A single glutamate on a helix of the bacterial universal stress protein Usp draws hydrogen bonds from much of one antibody loop in the design examined here. Usp is the target, and the binder is an antibody Fv. Every structure and binding outcome below is computed, not measured.

Target sequence: MKILLPVNHSEISSRIIEGLAERIHWLPPGTVTLLHVVDMDRLAYRMIPDFQLEMVSAQAAEAGSVLLEKQAALLREAGFTVELRMETGAPREVIPRIANDENFALLVLGRRSSGEVRDVLFGSVTNHALHRVRCPVLLF

Starting design: VH: QVQLVQSGAEVKKPGASVKVSCKAFGYTFPLVYDHWVRQAPGQGLEWVGWITLLGVLTNYAQKFQGRVTMTRDTSISTAYMELSRLRSDDTAVYYCARQEWSGRSSQALQYWGQGTMVTVSS VL: DIQMTQSPSSVSASVGDRVTIACRASQSISYYLNWYQQRPGKAPQLLIYAASSLHSGVPSRFSGSGSGTDFTLTINSLQPEDFATYYCQQSANYPWTFGGGTKLEIK

Binder residues carry H: for the heavy chain or L: for the light chain, numbered sequentially along each; target residues have no prefix. The glutamate is Glu62, cradled by CDR-H2. Nearby Glu69 meets H:Tyr33, H:Trp50 and L:Tyr94, while CDR-H3 lies against a target strand around Leu84. Each variant is made from and compared with the incumbent, the best design so far.

## Heavy position 101

Q: Does H:Trp101Glu weaken or strengthen the binder's grip on the target?

A: It is predicted to weaken it greatly, and the starting design stays. In CDR-H3, the tryptophan rests against Leu84 and Arg85. With glutamate, the binder cannot be placed reliably. A likely reason is that a charged group is costly to bury where a nonpolar side chain sat, even beside an arginine.

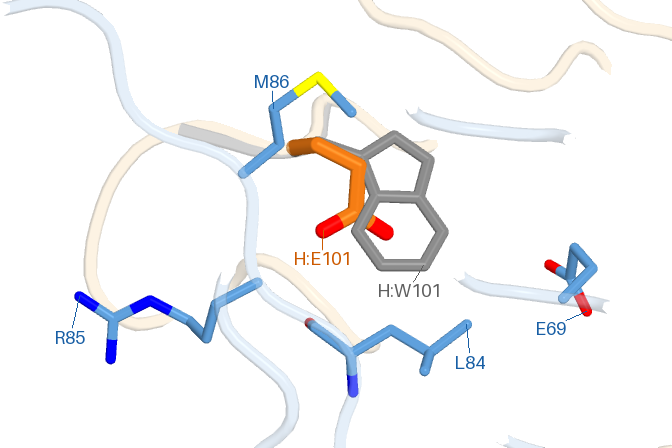
H:Trp101Glu laid onto the earlier design's pose, with the old side chain gray, the new one orange and target residues Glu69, Leu84, Arg85 and Met86 blue. The close-ups each come from a single predicted structure, whose polar contacts are dashed; the text goes by what most predictions agree on, which may be fewer bonds.

## Heavy position 53 and light position 32

Q: Would H:Leu53Asn + L:Tyr32Ser make this design worse at binding, or better?

A: Better, by prediction, and the pair enters the incumbent. In CDR-H2, the leucine only grazes Ala58 and Glu62, whereas asparagine makes a backbone hydrogen bond to Glu62. In CDR-L1, serine gives up tyrosine's packing against Thr31, Thr81 and Glu83 and its hydrogen bond to Glu83, and just brushes Thr81. Meanwhile H:Gln107 gains packing and a hydrogen bond at Leu84. Removing the ring may let the loops settle differently, but neither replacement can be credited alone.

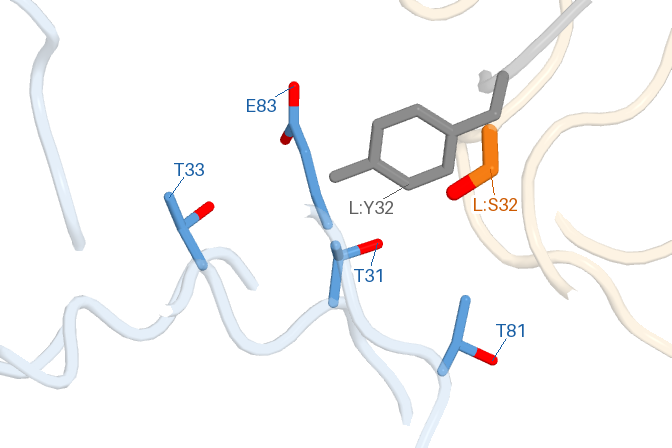
L:Tyr32Ser beside target residues Thr31, Thr33, Thr81 and Glu83.

## Heavy position 52

Q: After H:Thr52Tyr, how well does the design bind?

A: Probably far less well, so threonine stays. Its small side chain in CDR-H2 hydrogen-bonds to Glu62, and the tyrosine variant yields no trustworthy arrangement on the target. Tyrosine also has a hydroxyl, but carries it at the end of a ring that is presumably too large for the cradle.

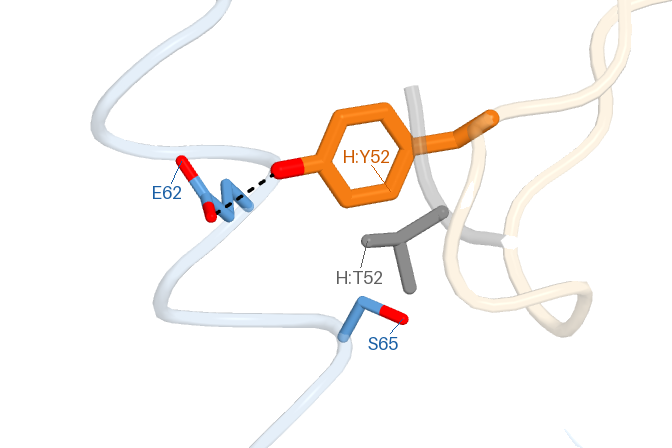
H:Thr52Tyr with target residues Glu62 and Ser65.

## Light position 94

Q: Would L:Tyr94His hurt or help how the binder sticks?

A: It is predicted to hurt, and the incumbent stands. This CDR-L3 tyrosine lies against Glu69 and hydrogen-bonds to it, while histidine hardly reaches Glu69 or Arg76. The shorter side chain probably cannot put a donor where the carboxylate can use it.

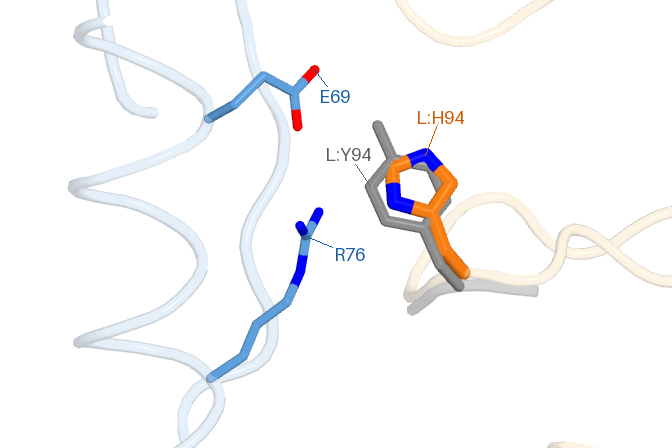
L:Tyr94His with target residues Glu69 and Arg76.

## Light position 31

Q: Does L:Tyr31Leu loosen or tighten the grip?

A: Neither: the modelled grip is essentially unchanged, and tyrosine is retained. In this incumbent, the CDR-L1 ring only skims Met1 and Thr31, and leucine skims Thr31 alone. There seems to be little contact to lose.

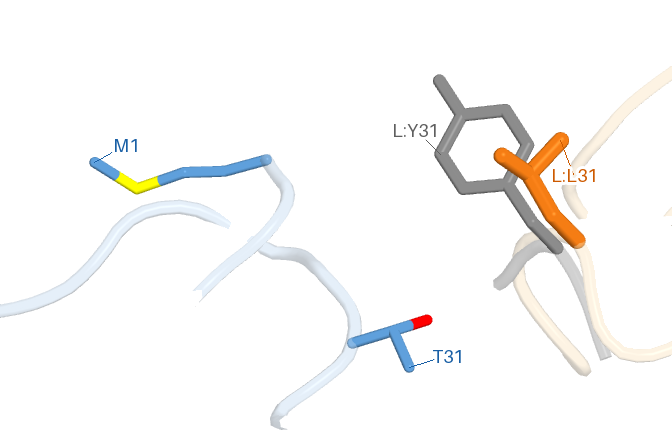
L:Tyr31Leu near target residues Met1 and Thr31.

## Heavy positions 53 and 106

Q: Hypothetically, would H:Asn53Asp + H:Ser106Ile make binding worse or better?

A: Far worse, as computed, and neither is kept. Aspartate loses the backbone hydrogen bond to Glu62 and sets one negative charge near another. In CDR-H3, serine hydrogen-bonds to the Leu84 backbone and leans on Arg85, whereas isoleucine, with no polar side-chain group, finds no lasting contact. H:Leu31 and H:Gly103 also let go of Glu87, although L:Ser30 gains contact with Thr31. Charge repulsion, a disturbed fit along the strand or both could be responsible.

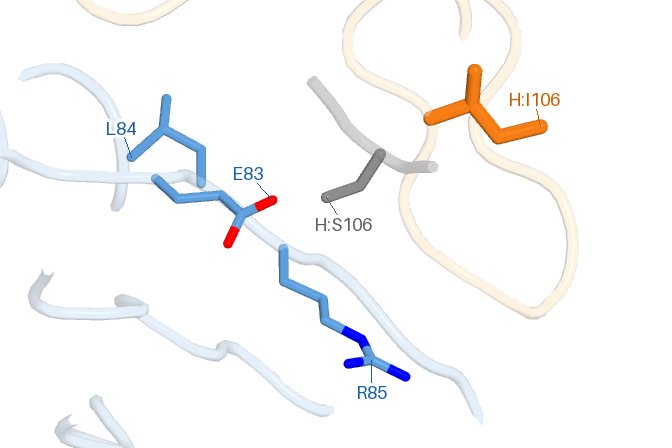
H:Ser106Ile beside target residues Glu83, Leu84 and Arg85.

## Heavy position 107

Q: With H:Gln107Leu, how well does the design bind?

A: Probably about as well as before, so glutamine remains. It sits in CDR-H3 against Glu83 and Leu84 and hydrogen-bonds to the Leu84 backbone. Leucine keeps only the Glu83 packing. Also lost are the contacts of H:Leu31 with Glu87 and H:Trp101 with Leu68, and the bond from H:Gly103 to Arg85. The contacts do not explain why this costs so little.

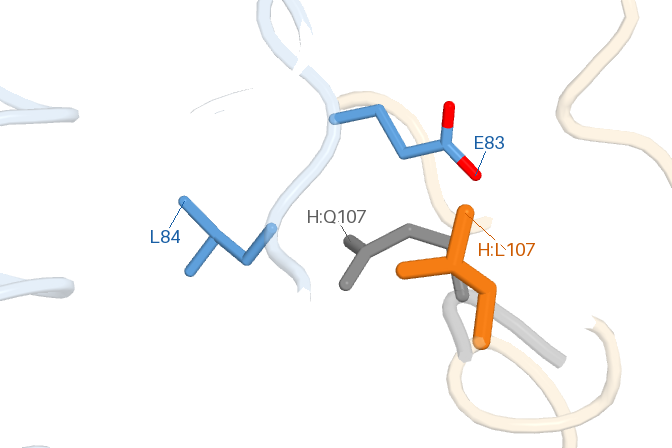
H:Gln107Leu with target residues Glu83 and Leu84.

## Light position 32

Q: Would L:Ser32Leu hurt or help the binder's hold?

A: It is expected to help, and leucine joins the incumbent. Where serine scarcely meets Thr81, leucine packs against both Thr81 and Glu83. Its neighbour L:Tyr31 now lies against Thr31 and Glu83 and hydrogen-bonds to the latter, though H:Gln107 loses its bond to the Leu84 backbone. Even polar residues offer carbon surfaces, and a medium-sized nonpolar side chain plausibly covers these better than serine does.

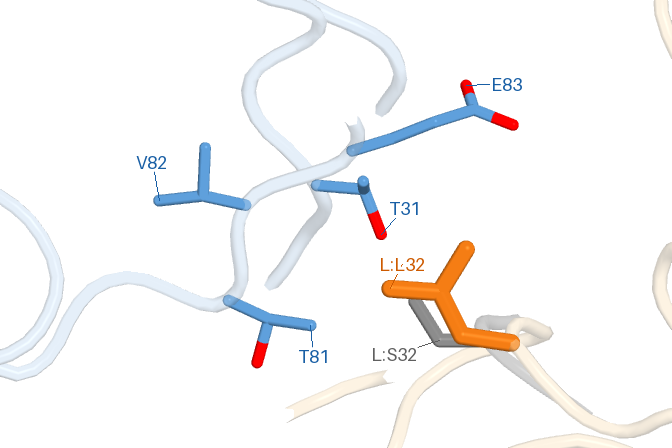
L:Ser32Leu beside target residues Thr31, Thr81, Val82 and Glu83.

## Heavy position 103

Q: Does H:Gly103Leu weaken or strengthen the grip?

A: It weakens the predicted grip sharply, so glycine stays. The backbone of this CDR-H3 glycine hydrogen-bonds to Arg85 and Glu87, while leucine makes no consistent contact. Packing also disappears between H:Pro30 and Ala58, H:Leu31 and Glu87, and H:Ser106 and Arg85. Glycine permits close approaches and backbone angles that other residues resist, and the loop may depend on either.

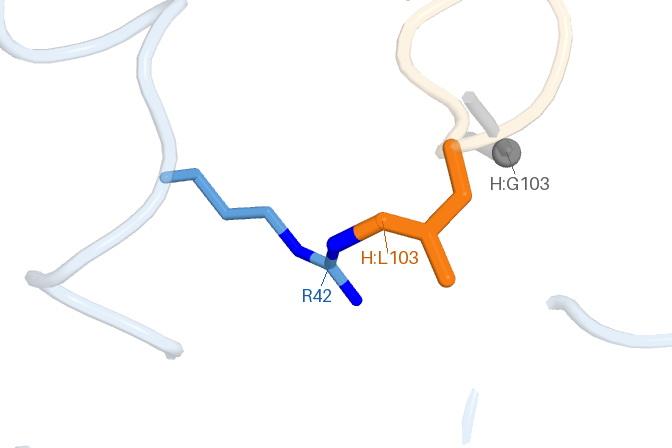
H:Gly103Leu, with the old binder laid onto the new pose and target residue Arg42 drawn.

## Light position 91

Q: Would L:Ser91Gly make for worse binding, or better?

A: Neither better nor worse in the prediction, and the incumbent is unchanged. This CDR-L3 serine has only a glancing contact with Arg76, and glycine has no steady partner. The side chain appears to contribute little to the interface.

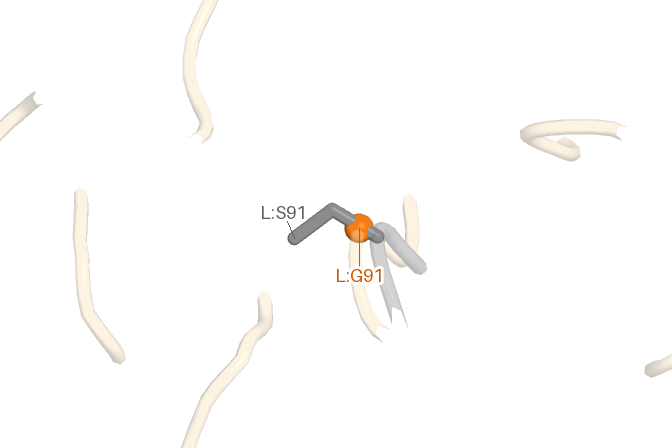
L:Ser91Gly, with no target residue close enough to be drawn.

## Heavy positions 30 and 106

Q: After H:Pro30Asn + H:Ser106Asn, how well does the design bind?

A: Probably much as before, and the pair is not carried forward. In CDR-H1, asparagine rests on Ala58 as proline does. In CDR-H3, asparagine reproduces serine's hydrogen bond to the Leu84 backbone and its packing against Arg85. H:Trp101 loses contact with Leu68, and L:Ser30 with Thr81, but both new residues seem able to do their predecessors' work.

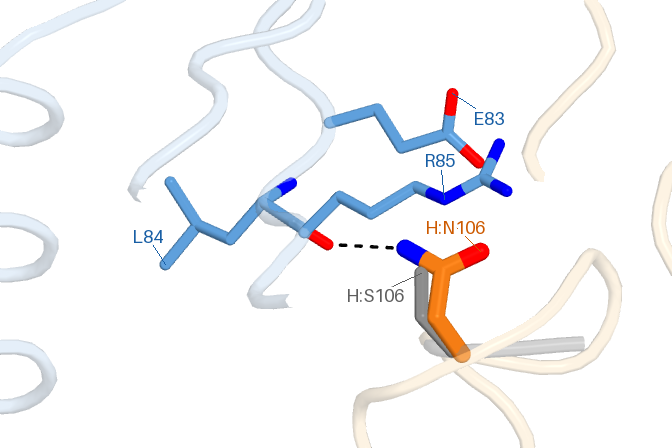
H:Ser106Asn beside target residues Glu83, Leu84 and Arg85.

## Heavy position 101 again

Q: Would H:Trp101Leu hurt or help how the binder sticks?

A: It is predicted to help, and this variant becomes the incumbent. Tryptophan by now spreads over Leu68, Leu84, Arg85 and Met86. Leucine packs only against Met86, but adds a backbone-to-backbone hydrogen bond with it, and H:Gln107 regains its bond to the Leu84 backbone. A smaller side chain may let the loop lie closer along the strand. Glutamate's result suggests that being smaller is not enough, and that nonpolar character matters too.

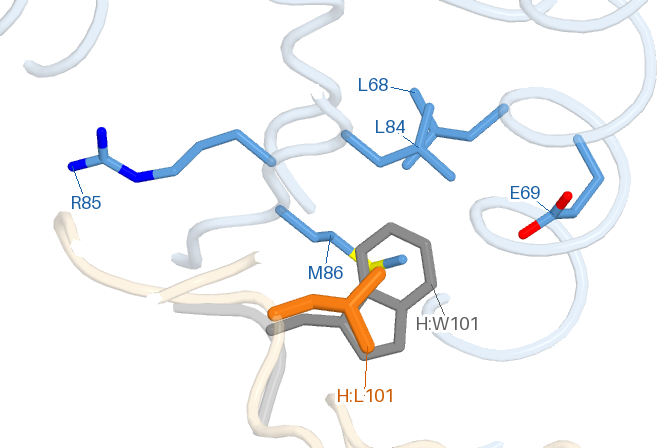
H:Trp101Leu among target residues Leu68, Glu69, Leu84, Arg85 and Met86.

## Heavy position 56

Q: Does H:Val56Leu loosen or tighten the grip?

A: Neither, as the computed grip is about the same, and valine is kept. Both residues lie against Glu62 and hydrogen-bond to it through the CDR-H2 backbone. Leucine also reaches Val66 without evident benefit, which suggests that the shared backbone bond matters more than extra length.

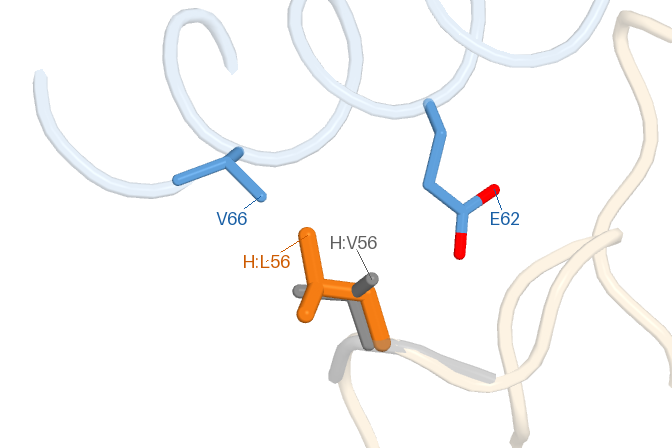
H:Val56Leu with target residues Glu62 and Val66.

## Heavy position 57

Q: Would H:Leu57Met make binding worse or better?

A: No real difference is predicted, so leucine stays. Both side chains extend from CDR-H2 to cover Val66 and Glu69. Being nonpolar and similar in size, they seem interchangeable on this patch of helix.

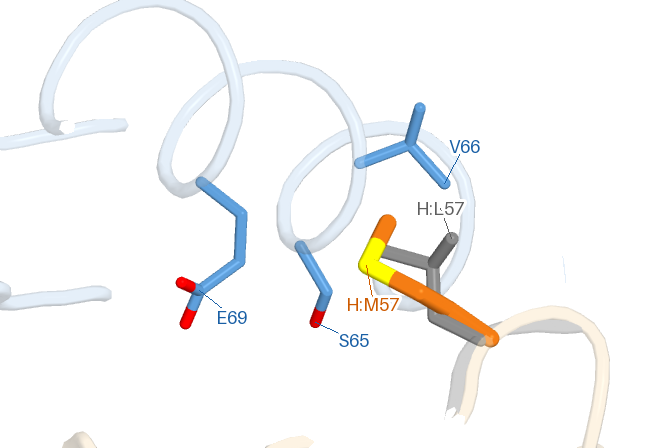
H:Leu57Met with target residues Ser65, Val66 and Glu69.

## The best design and what the target favors

The best design of the series carries H:Leu53Asn + H:Trp101Leu + L:Tyr32Leu, the last by way of serine. Its predicted binding is far better than that of the start, and its interface is modelled with confidence.

Final design: VH: QVQLVQSGAEVKKPGASVKVSCKAFGYTFPLVYDHWVRQAPGQGLEWVGWITNLGVLTNYAQKFQGRVTMTRDTSISTAYMELSRLRSDDTAVYYCARQELSGRSSQALQYWGQGTMVTVSS VL: DIQMTQSPSSVSASVGDRVTIACRASQSISYLLNWYQQRPGKAPQLLIYAASSLHSGVPSRFSGSGSGTDFTLTINSLQPEDFATYYCQQSANYPWTFGGGTKLEIK

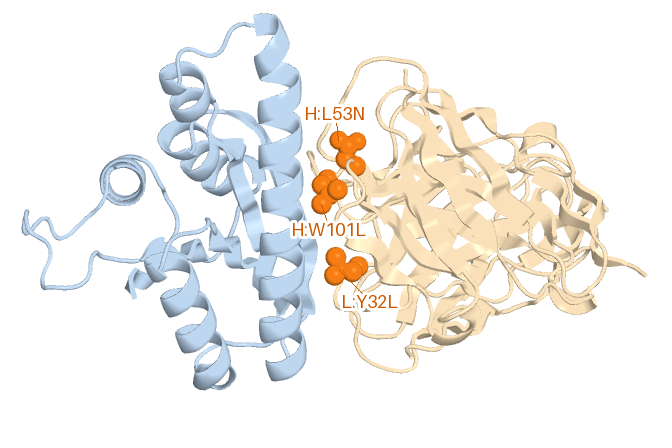
The whole final complex, with the target pale blue, the binder pale orange and the side chains that differ from the start as orange spheres.

On the helix, the predictions favor hydrogen-bond donors around two glutamates. Glu62 takes the small hydroxyl side chain of H:Thr52 and the backbone of H:Asn53 through H:Val56. Glu69 takes the long reach of H:Tyr33 and L:Tyr94, with H:Trp50 and H:Leu57 packed alongside.

On the strand, they favor backbone pairing and moderate bulk: leucine at H:101 against Met86, glycine at H:103, and leucine at L:32 over Thr81 and Glu83. A small polar residue at H:106, serine or asparagine, keeps the bond to the Leu84 backbone. The replacements tried at H:56, H:57, H:107 and L:91 make little difference, as does the one at L:31, though it is tested before that tyrosine engages Glu83.

The predictions disfavor a negative charge at H:101, bulk at H:52 or H:103, a shorter donor at L:94, and aspartate at H:53 combined with isoleucine at H:106.